The target was shikimate kinase from Lewinellaceae, an enzyme that phosphorylates shikimate on the way to the aromatic amino acids.

Target sequence, possibly one domain of the protein: MPEMEDKNTRIYLIGFMGCGKSYAGRHLAEAIGWSFLDLDRQIEQDAGRPISGIFAESGESAFRTMERSALHRTGELARTIISCGGGLPCFFDNMDWMNSRGITVFLNASVELLTERLSKDKGKRPLLKNLSGEELVAFIEGRLQERLPFYSQAGLRLDLNTGEETAWMQIQKALPVVMSKK

Starting design, a 65-residue minibinder: SDEFLRSKLEKLSADQIVFLLMKIFDGEEFVENLEKMDDDELIEQGIKAAKVSDKVKEAIEKIKD

Predicted complex (target, then binder):
Amino acid sequence: MPEMEDKNTRIYLIGFMGCGKSYAGRHLAEAIGWSFLDLDRQIEQDAGRPISGIFAESGESAFRTMERSALHRTGELARTIISCGGGLPCFFDNMDWMNSRGITVFLNASVELLTERLSKDKGKRPLLKNLSGEELVAFIEGRLQERLPFYSQAGLRLDLNTGEETAWMQIQKALPVVMSKK
Amino acid sequence: SDEFLRSKLEKLSADQIVFLLMKIFDGEEFVENLEKMDDDELIEQGIKAAKVSDKVKEAIEKIKD
């Protein structure tokens, strides 16, 4: 069988924004000698403009179509870790598609952890800092509740509420078991 | 009009504009791109989004004085 048809050759990282998908993906790829692809950055490169521009100029439906196309092109990759945008699992048949072609890993961060990461910023403009904490928590809770039925379809779930071990190390530990089930 | 939409958006802080757009577009993927924008750039994004989304246009029109 060609390596590209082997589901063990692709790992898709999913989860809400702030859960650490790109950080975990880059470190895992380095640790196991694989390539890393940030799908959102690839979409921006292909479109020639940032995702915020795509949404504002062409609308969400256009972005989700571009996102699906970019996801499907990852099916030609081997030995690659792919970090996916937070909404990607919730559209079209994307979860079924990824599960048929790779290993999906849900990075499950608590609302408390996500709120802390999204409100904490030492940069020039902390983007959501001036919202009331109650508004941000309610937004995260509501959106996560809507998305959990999709995220929960992942083949592997990692709970990130304890901070002693990084997510990429937990994924690396789980890979031998997950890959043996194929 | 663009002038009316702008006058409404100018009543919001930057993070209120971002939050409005994030809620409507289901698109937290916005956030990394937007933190580099100044207030005028954010207002322009809101106006552009209102042209392609009736939901955005309605939300802007409902901004209270």

The site on the target had two largely hydrophobic patches, one formed by M17, L127, L128, L131 and F139, the other by a helix carrying I51, S52, F55 and A56. Around them lay charged residues, including D40, R41, E44, R125, R143 and R147. All structures and effects described here came from computational assessment of the interface, with nothing measured experimentally.

The first mutant, L34->V, changed a leucine in the binder's third helix that only grazed target S52. Predicted binding was weaker, and the binder could not be placed reliably. So slight a contact explained little; perhaps the β-branched valine suited the helix poorly.

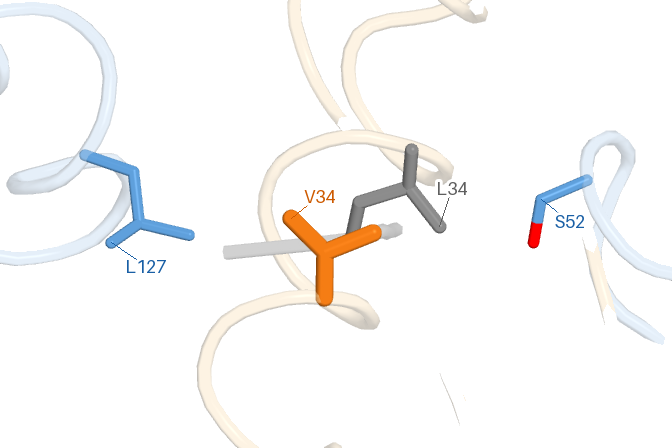
L34->V with target S52 and L127, showing the old side chain in gray, the new in orange and target residues in blue. These views use one predicted model apiece and draw its polar contacts as dashes; the description keeps to bonds found in a majority of the models.

In the second helix, F19->Q replaced a ring that rested against target L131, E135 and F139. The modelled interface deteriorated. No dependable binding mode emerged, probably because a polar amide was a poor substitute for an aromatic ring on this mostly greasy surface.

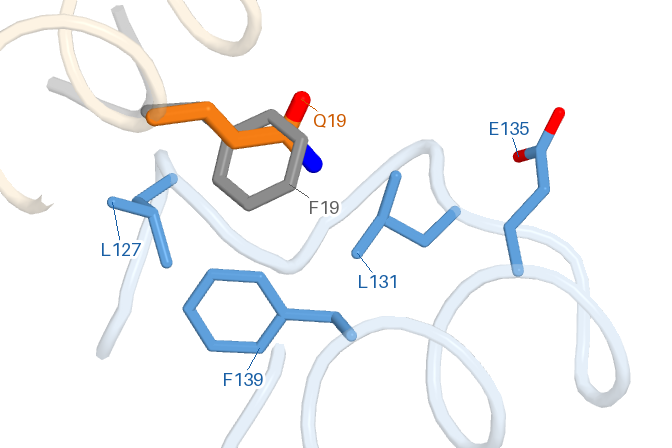
F19->Q with target L127, L131, E135 and F139.

A49->L enlarged a fourth-helix residue that scarcely reached target A56. This mutant was predicted to bind far better and became the working design. The leucine lay against both F55 and A56 of the target, while binder Q45 lost its packing with A56. The longer side chain apparently filled hydrophobic space that alanine had left open.

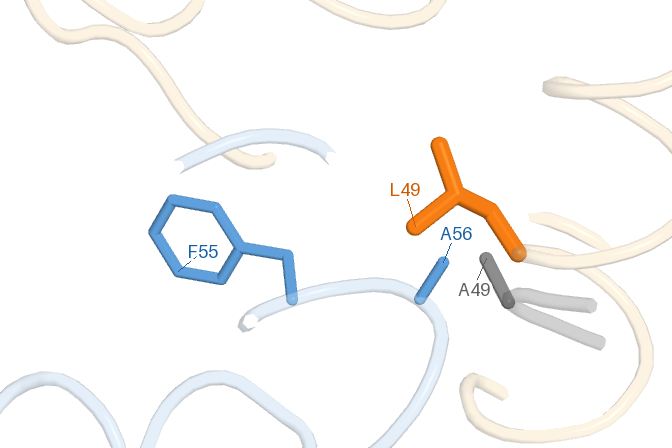
A49->L with target F55 and A56.

D15->S altered a second-helix aspartate that hydrogen-bonded to target N130 and the backbone of K129 and N130. The modelled interface improved, and the substitution was kept. Serine gave up those bonds and sat against target L127, while binder F19, M22 and V31 shed some packing. A small neutral residue may have suited this leucine-rich stretch better than a carboxylate, which is costly to remove from water.

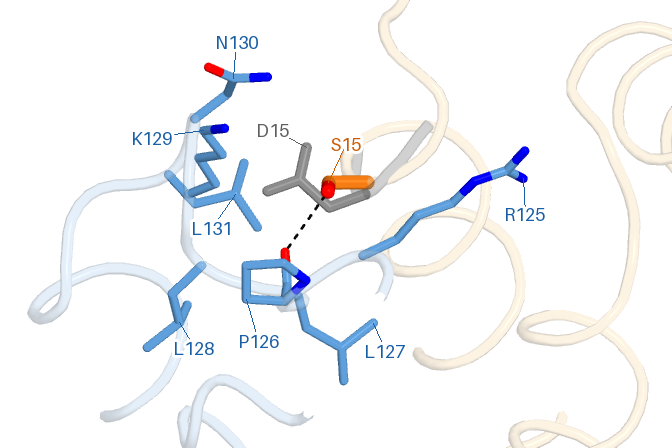
D15->S with the target segment from R125 to L131.

F30->Y added a hydroxyl to a third-helix ring lying on target S52 and F55. Predicted binding was weaker than for the working design. Tyrosine kept both neighbors and also reached target I51, so the cost may have come from crowding or from burying a polar group.

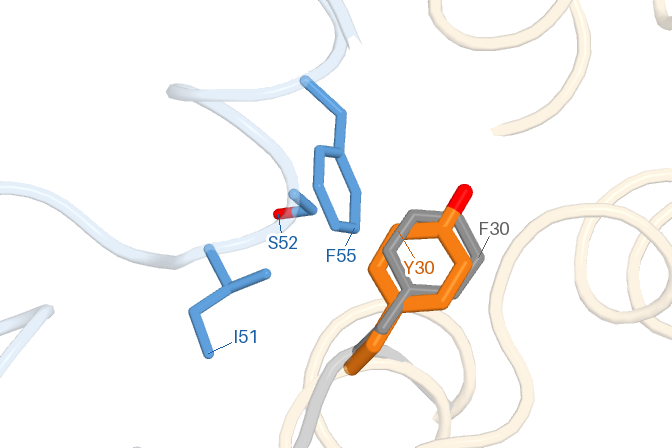
F30->Y with target I51, S52 and F55.

One turn along, N33->M removed an amide that hydrogen-bonded to target E44 and S52 and to the backbone of I51 and S52. The modelled interface deteriorated sharply, leaving no trustworthy placement of the binder. Methionine could not reproduce that polar network, which probably helped to position the third helix.

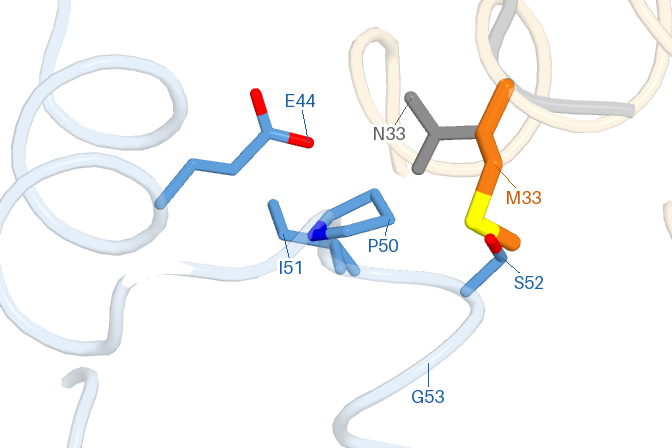
N33->M, overlaid on the earlier design's pose, with target E44 and P50 to G53.

V31->S, in the same helix, changed a valine nestled against target M17. The mutant was predicted to bind much worse. Serine hardly reached the methionine, and although binder F30 picked up target I51, this apparently could not make up for the lost hydrophobic contact.

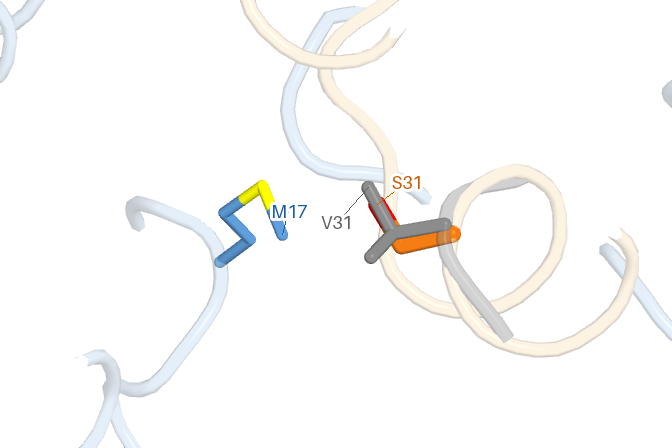
V31->S with target M17.

K23->A shortened a second-helix lysine that leaned on target F139 and hydrogen-bonded through its backbone to target R143. Predicted binding became far weaker. Alanine retained both interactions, so the local contacts did not explain the drop. Elsewhere, binder S15 lost target L127 amid several gains in packing.

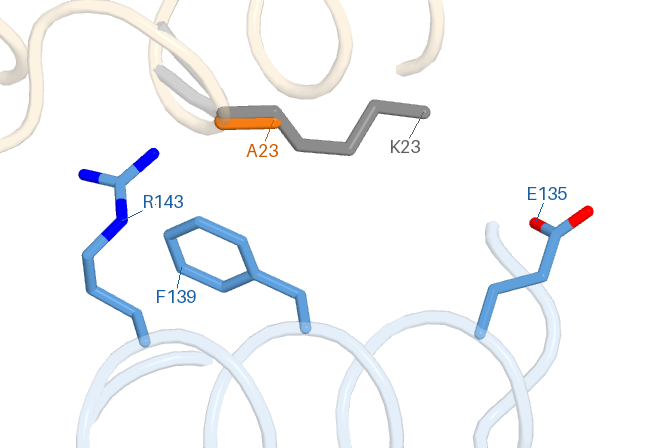
K23->A with target E135, F139 and R143.

L34->M returned to the leucine that skimmed target S52. The modelled interface deteriorated. Methionine made only a marginal contact, with target L127. Since valine had also fared worse, leucine's shape may have mattered mainly within the binder's own fold.

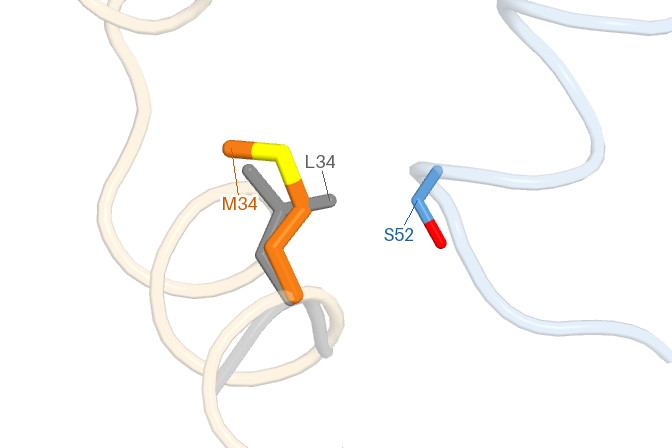
L34->M with target S52.

In the fourth helix, Q45->W replaced a glutamine hydrogen-bonded to the backbone of target S52. This mutant was predicted to bind worse. Tryptophan kept such a bond and added packing on the serine, but contacts shifted elsewhere. Target R143 gained bonds to the binder's backbone while losing its salt bridge with binder D26, and binder S15 and F19 lost packing. The bulky ring may have nudged the whole binder.

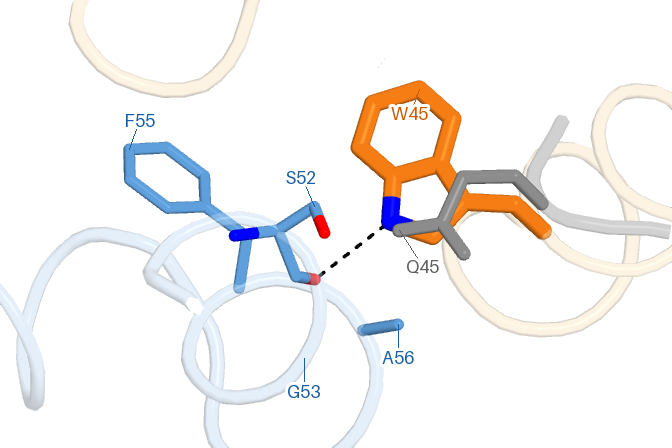
Q45->W with target S52, G53, F55 and A56.

D38->Q neutralized a binder loop residue at the fringe of target R125. Predicted binding was essentially unchanged, and the aspartate stayed. Glutamine was just as peripheral, suggesting that this charge contributed little.

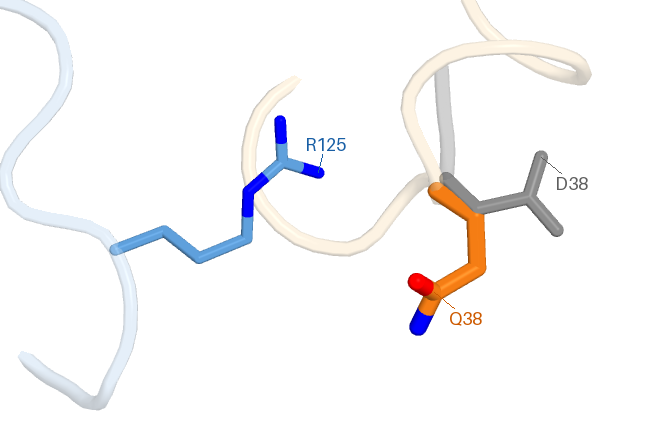
D38->Q with target R125.

F19->S revisited the second-helix phenylalanine, which now touched target L131, E135, L136 and F139. The modelled interface deteriorated greatly, and no convincing complex was found. Together with the glutamine result, this pointed to a need for a large hydrophobic side chain here.

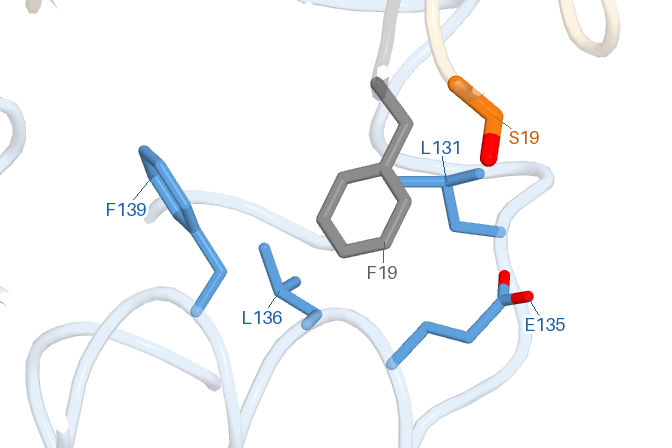
F19->S with target L131, E135, L136 and F139.

E35->D shortened a third-helix glutamate that lightly brushed target K124 and L127. Predicted binding was weaker. Aspartate made only glancing contacts with target R125, P126 and L127, while binder S15 moved from target L127 to L128. These small shifts offered no clear cause.

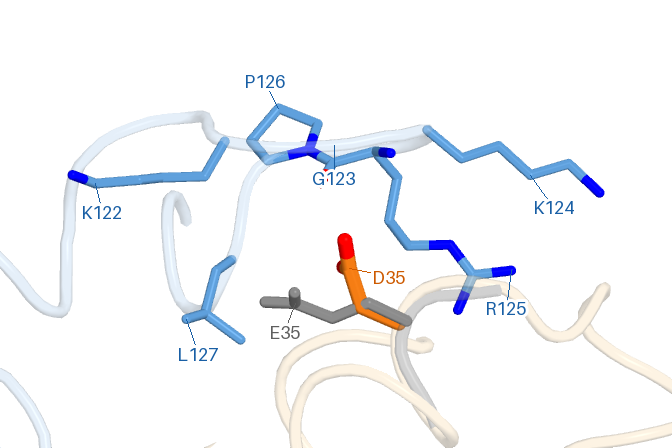
E35->D with the target segment from K122 to L127.

G27->N put a side chain into the loop between the second and third helices, where glycine had only just reached target M17. The modelled interface improved, and asparagine joined the working design. It hydrogen-bonded to target D40 and lay against I51, while binder E29 lost its contact with D40. The gain plausibly came from filling a gap with a polar partner for that carboxylate.

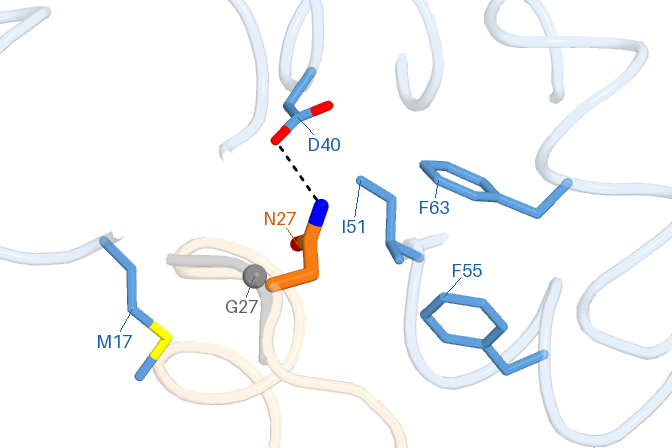
G27->N with target M17, D40, I51, F55 and F63.

E35->D was then tried in this new background, where the glutamate formed a salt bridge with target K122 and rested on L127. Predicted binding hardly changed, and the substitution was not retained. Aspartate settled against target R125, P126 and L127, and R125 exchanged its links to binder M37 and D39 for a salt bridge with binder E28. Gains and losses seemed to cancel, so the effect of shortening this side chain appeared to depend on its surroundings.

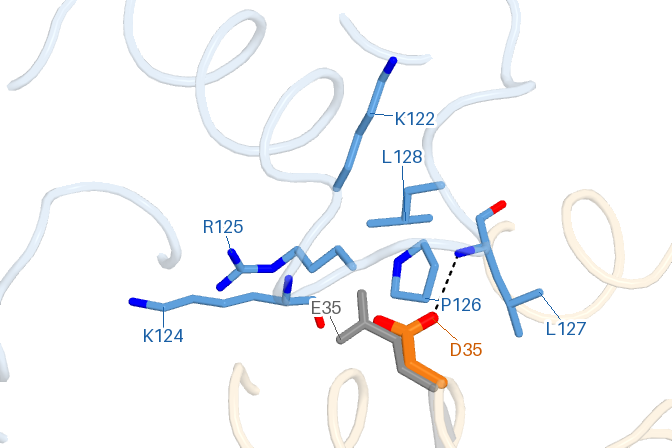
E35->D with target K122 and K124 to L128.

K48->F placed an aromatic ring in the fourth helix, where lysine had lain against target A56. The mutant was predicted to bind worse. Phenylalanine only brushed that alanine, perhaps because a rigid ring could not follow the surface as the flexible lysine chain had.

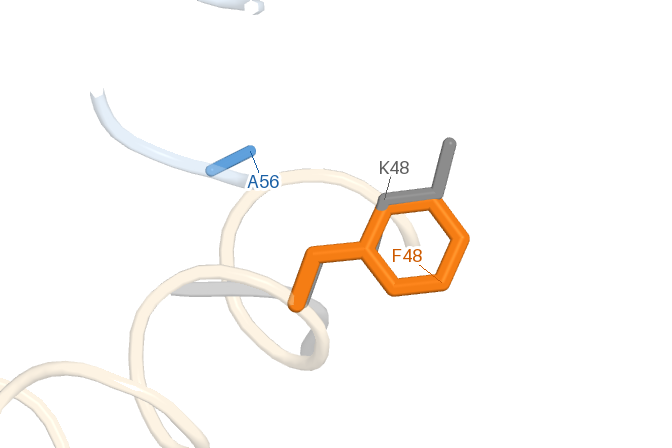
K48->F with target A56.

E29->R/N33->Q changed two third-helix residues together. The glutamate had touched target R41, E44 and I51, forming a salt bridge with R41 but lying near the acidic D38 and E44. The asparagine had held the hydrogen bonds to target E44, I51 and S52. Predicted binding was stronger, and both substitutions were carried forward.

Arginine formed a salt bridge with target E44 and lay along D40, R41 and I51, although it sat near the positive charge of R41, which lost its salt bridge to binder E32. Glutamine preserved the amide network and added packing on target P50. Relief of acidic repulsion and a snugger amide were both plausible, but neither substitution was tested alone.

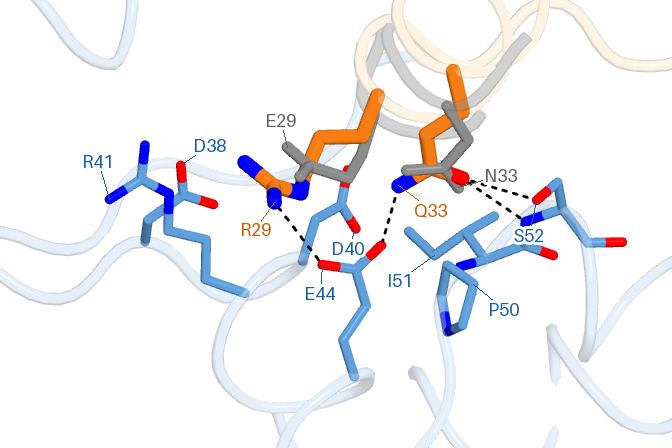
E29->R/N33->Q with target D38, D40, R41, E44, P50, I51 and S52.

Q45->L went back to the fourth-helix glutamine and its hydrogen bond to the backbone of target S52. The modelled interface neither improved nor deteriorated appreciably, and the working design kept glutamine. Leucine lost the bond and only skirted target S52 and A56. That bond therefore seemed dispensable, and the earlier cost of tryptophan more likely reflected its bulk.

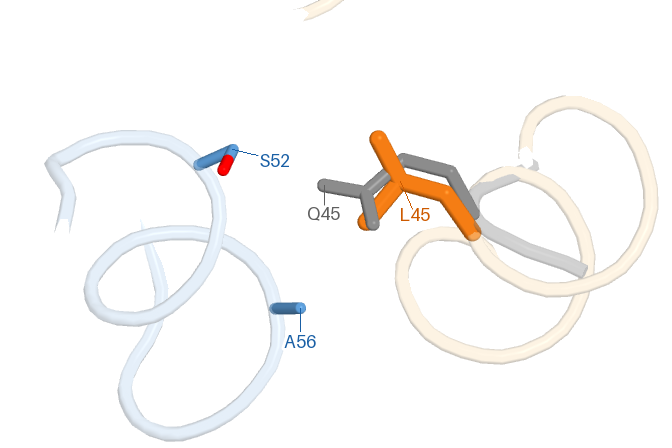
Q45->L with target S52 and A56.

The best design overall carried D15->S/G27->N/E29->R/N33->Q/A49->L. It was predicted to bind far better than the starting design, and its interface was modelled with confidence.

Final design: SDEFLRSKLEKLSASQIVFLLMKIFDNERFVEQLEKMDDDELIEQGIKLAKVSDKVKEAIEKIKD

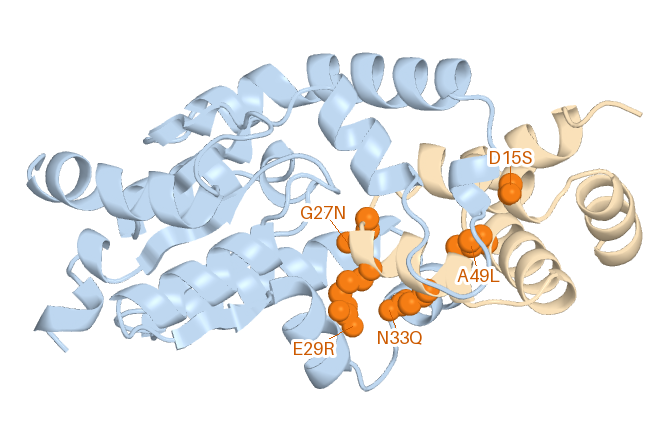
The whole final complex, with the target in pale blue, the binder in pale orange and the side chains that differ from the start as orange spheres.

Taken together, the predictions favored a binder that covered both hydrophobic patches with nonpolar side chains. On one side, binder F19 supplied a large ring against target L131, L136 and F139, and binder V31 met target M17. On the other, binder F30 and L49 shared target F55, and leucine at position 49 gave the largest modelled gain.

Polar groups were favored where they had well-placed partners: an amide at binder position 33 for target E44, S52 and the neighboring backbone, and asparagine at 27 for target D40. Arginine at binder position 29, facing target E44, was favored in combination with glutamine at 33, and a small neutral serine was preferred to aspartate at 15. The predictions also favored keeping binder K23 and L34, for reasons the contacts did not reveal.

The changes to avoid, by these predictions, were polar replacements at binder positions 19 and 31, loss of the amide at 33, an added hydroxyl at 30, and bulky aromatic rings at 45 or 48. Glutamine at 38 and leucine at 45 were tolerated but brought no predicted gain.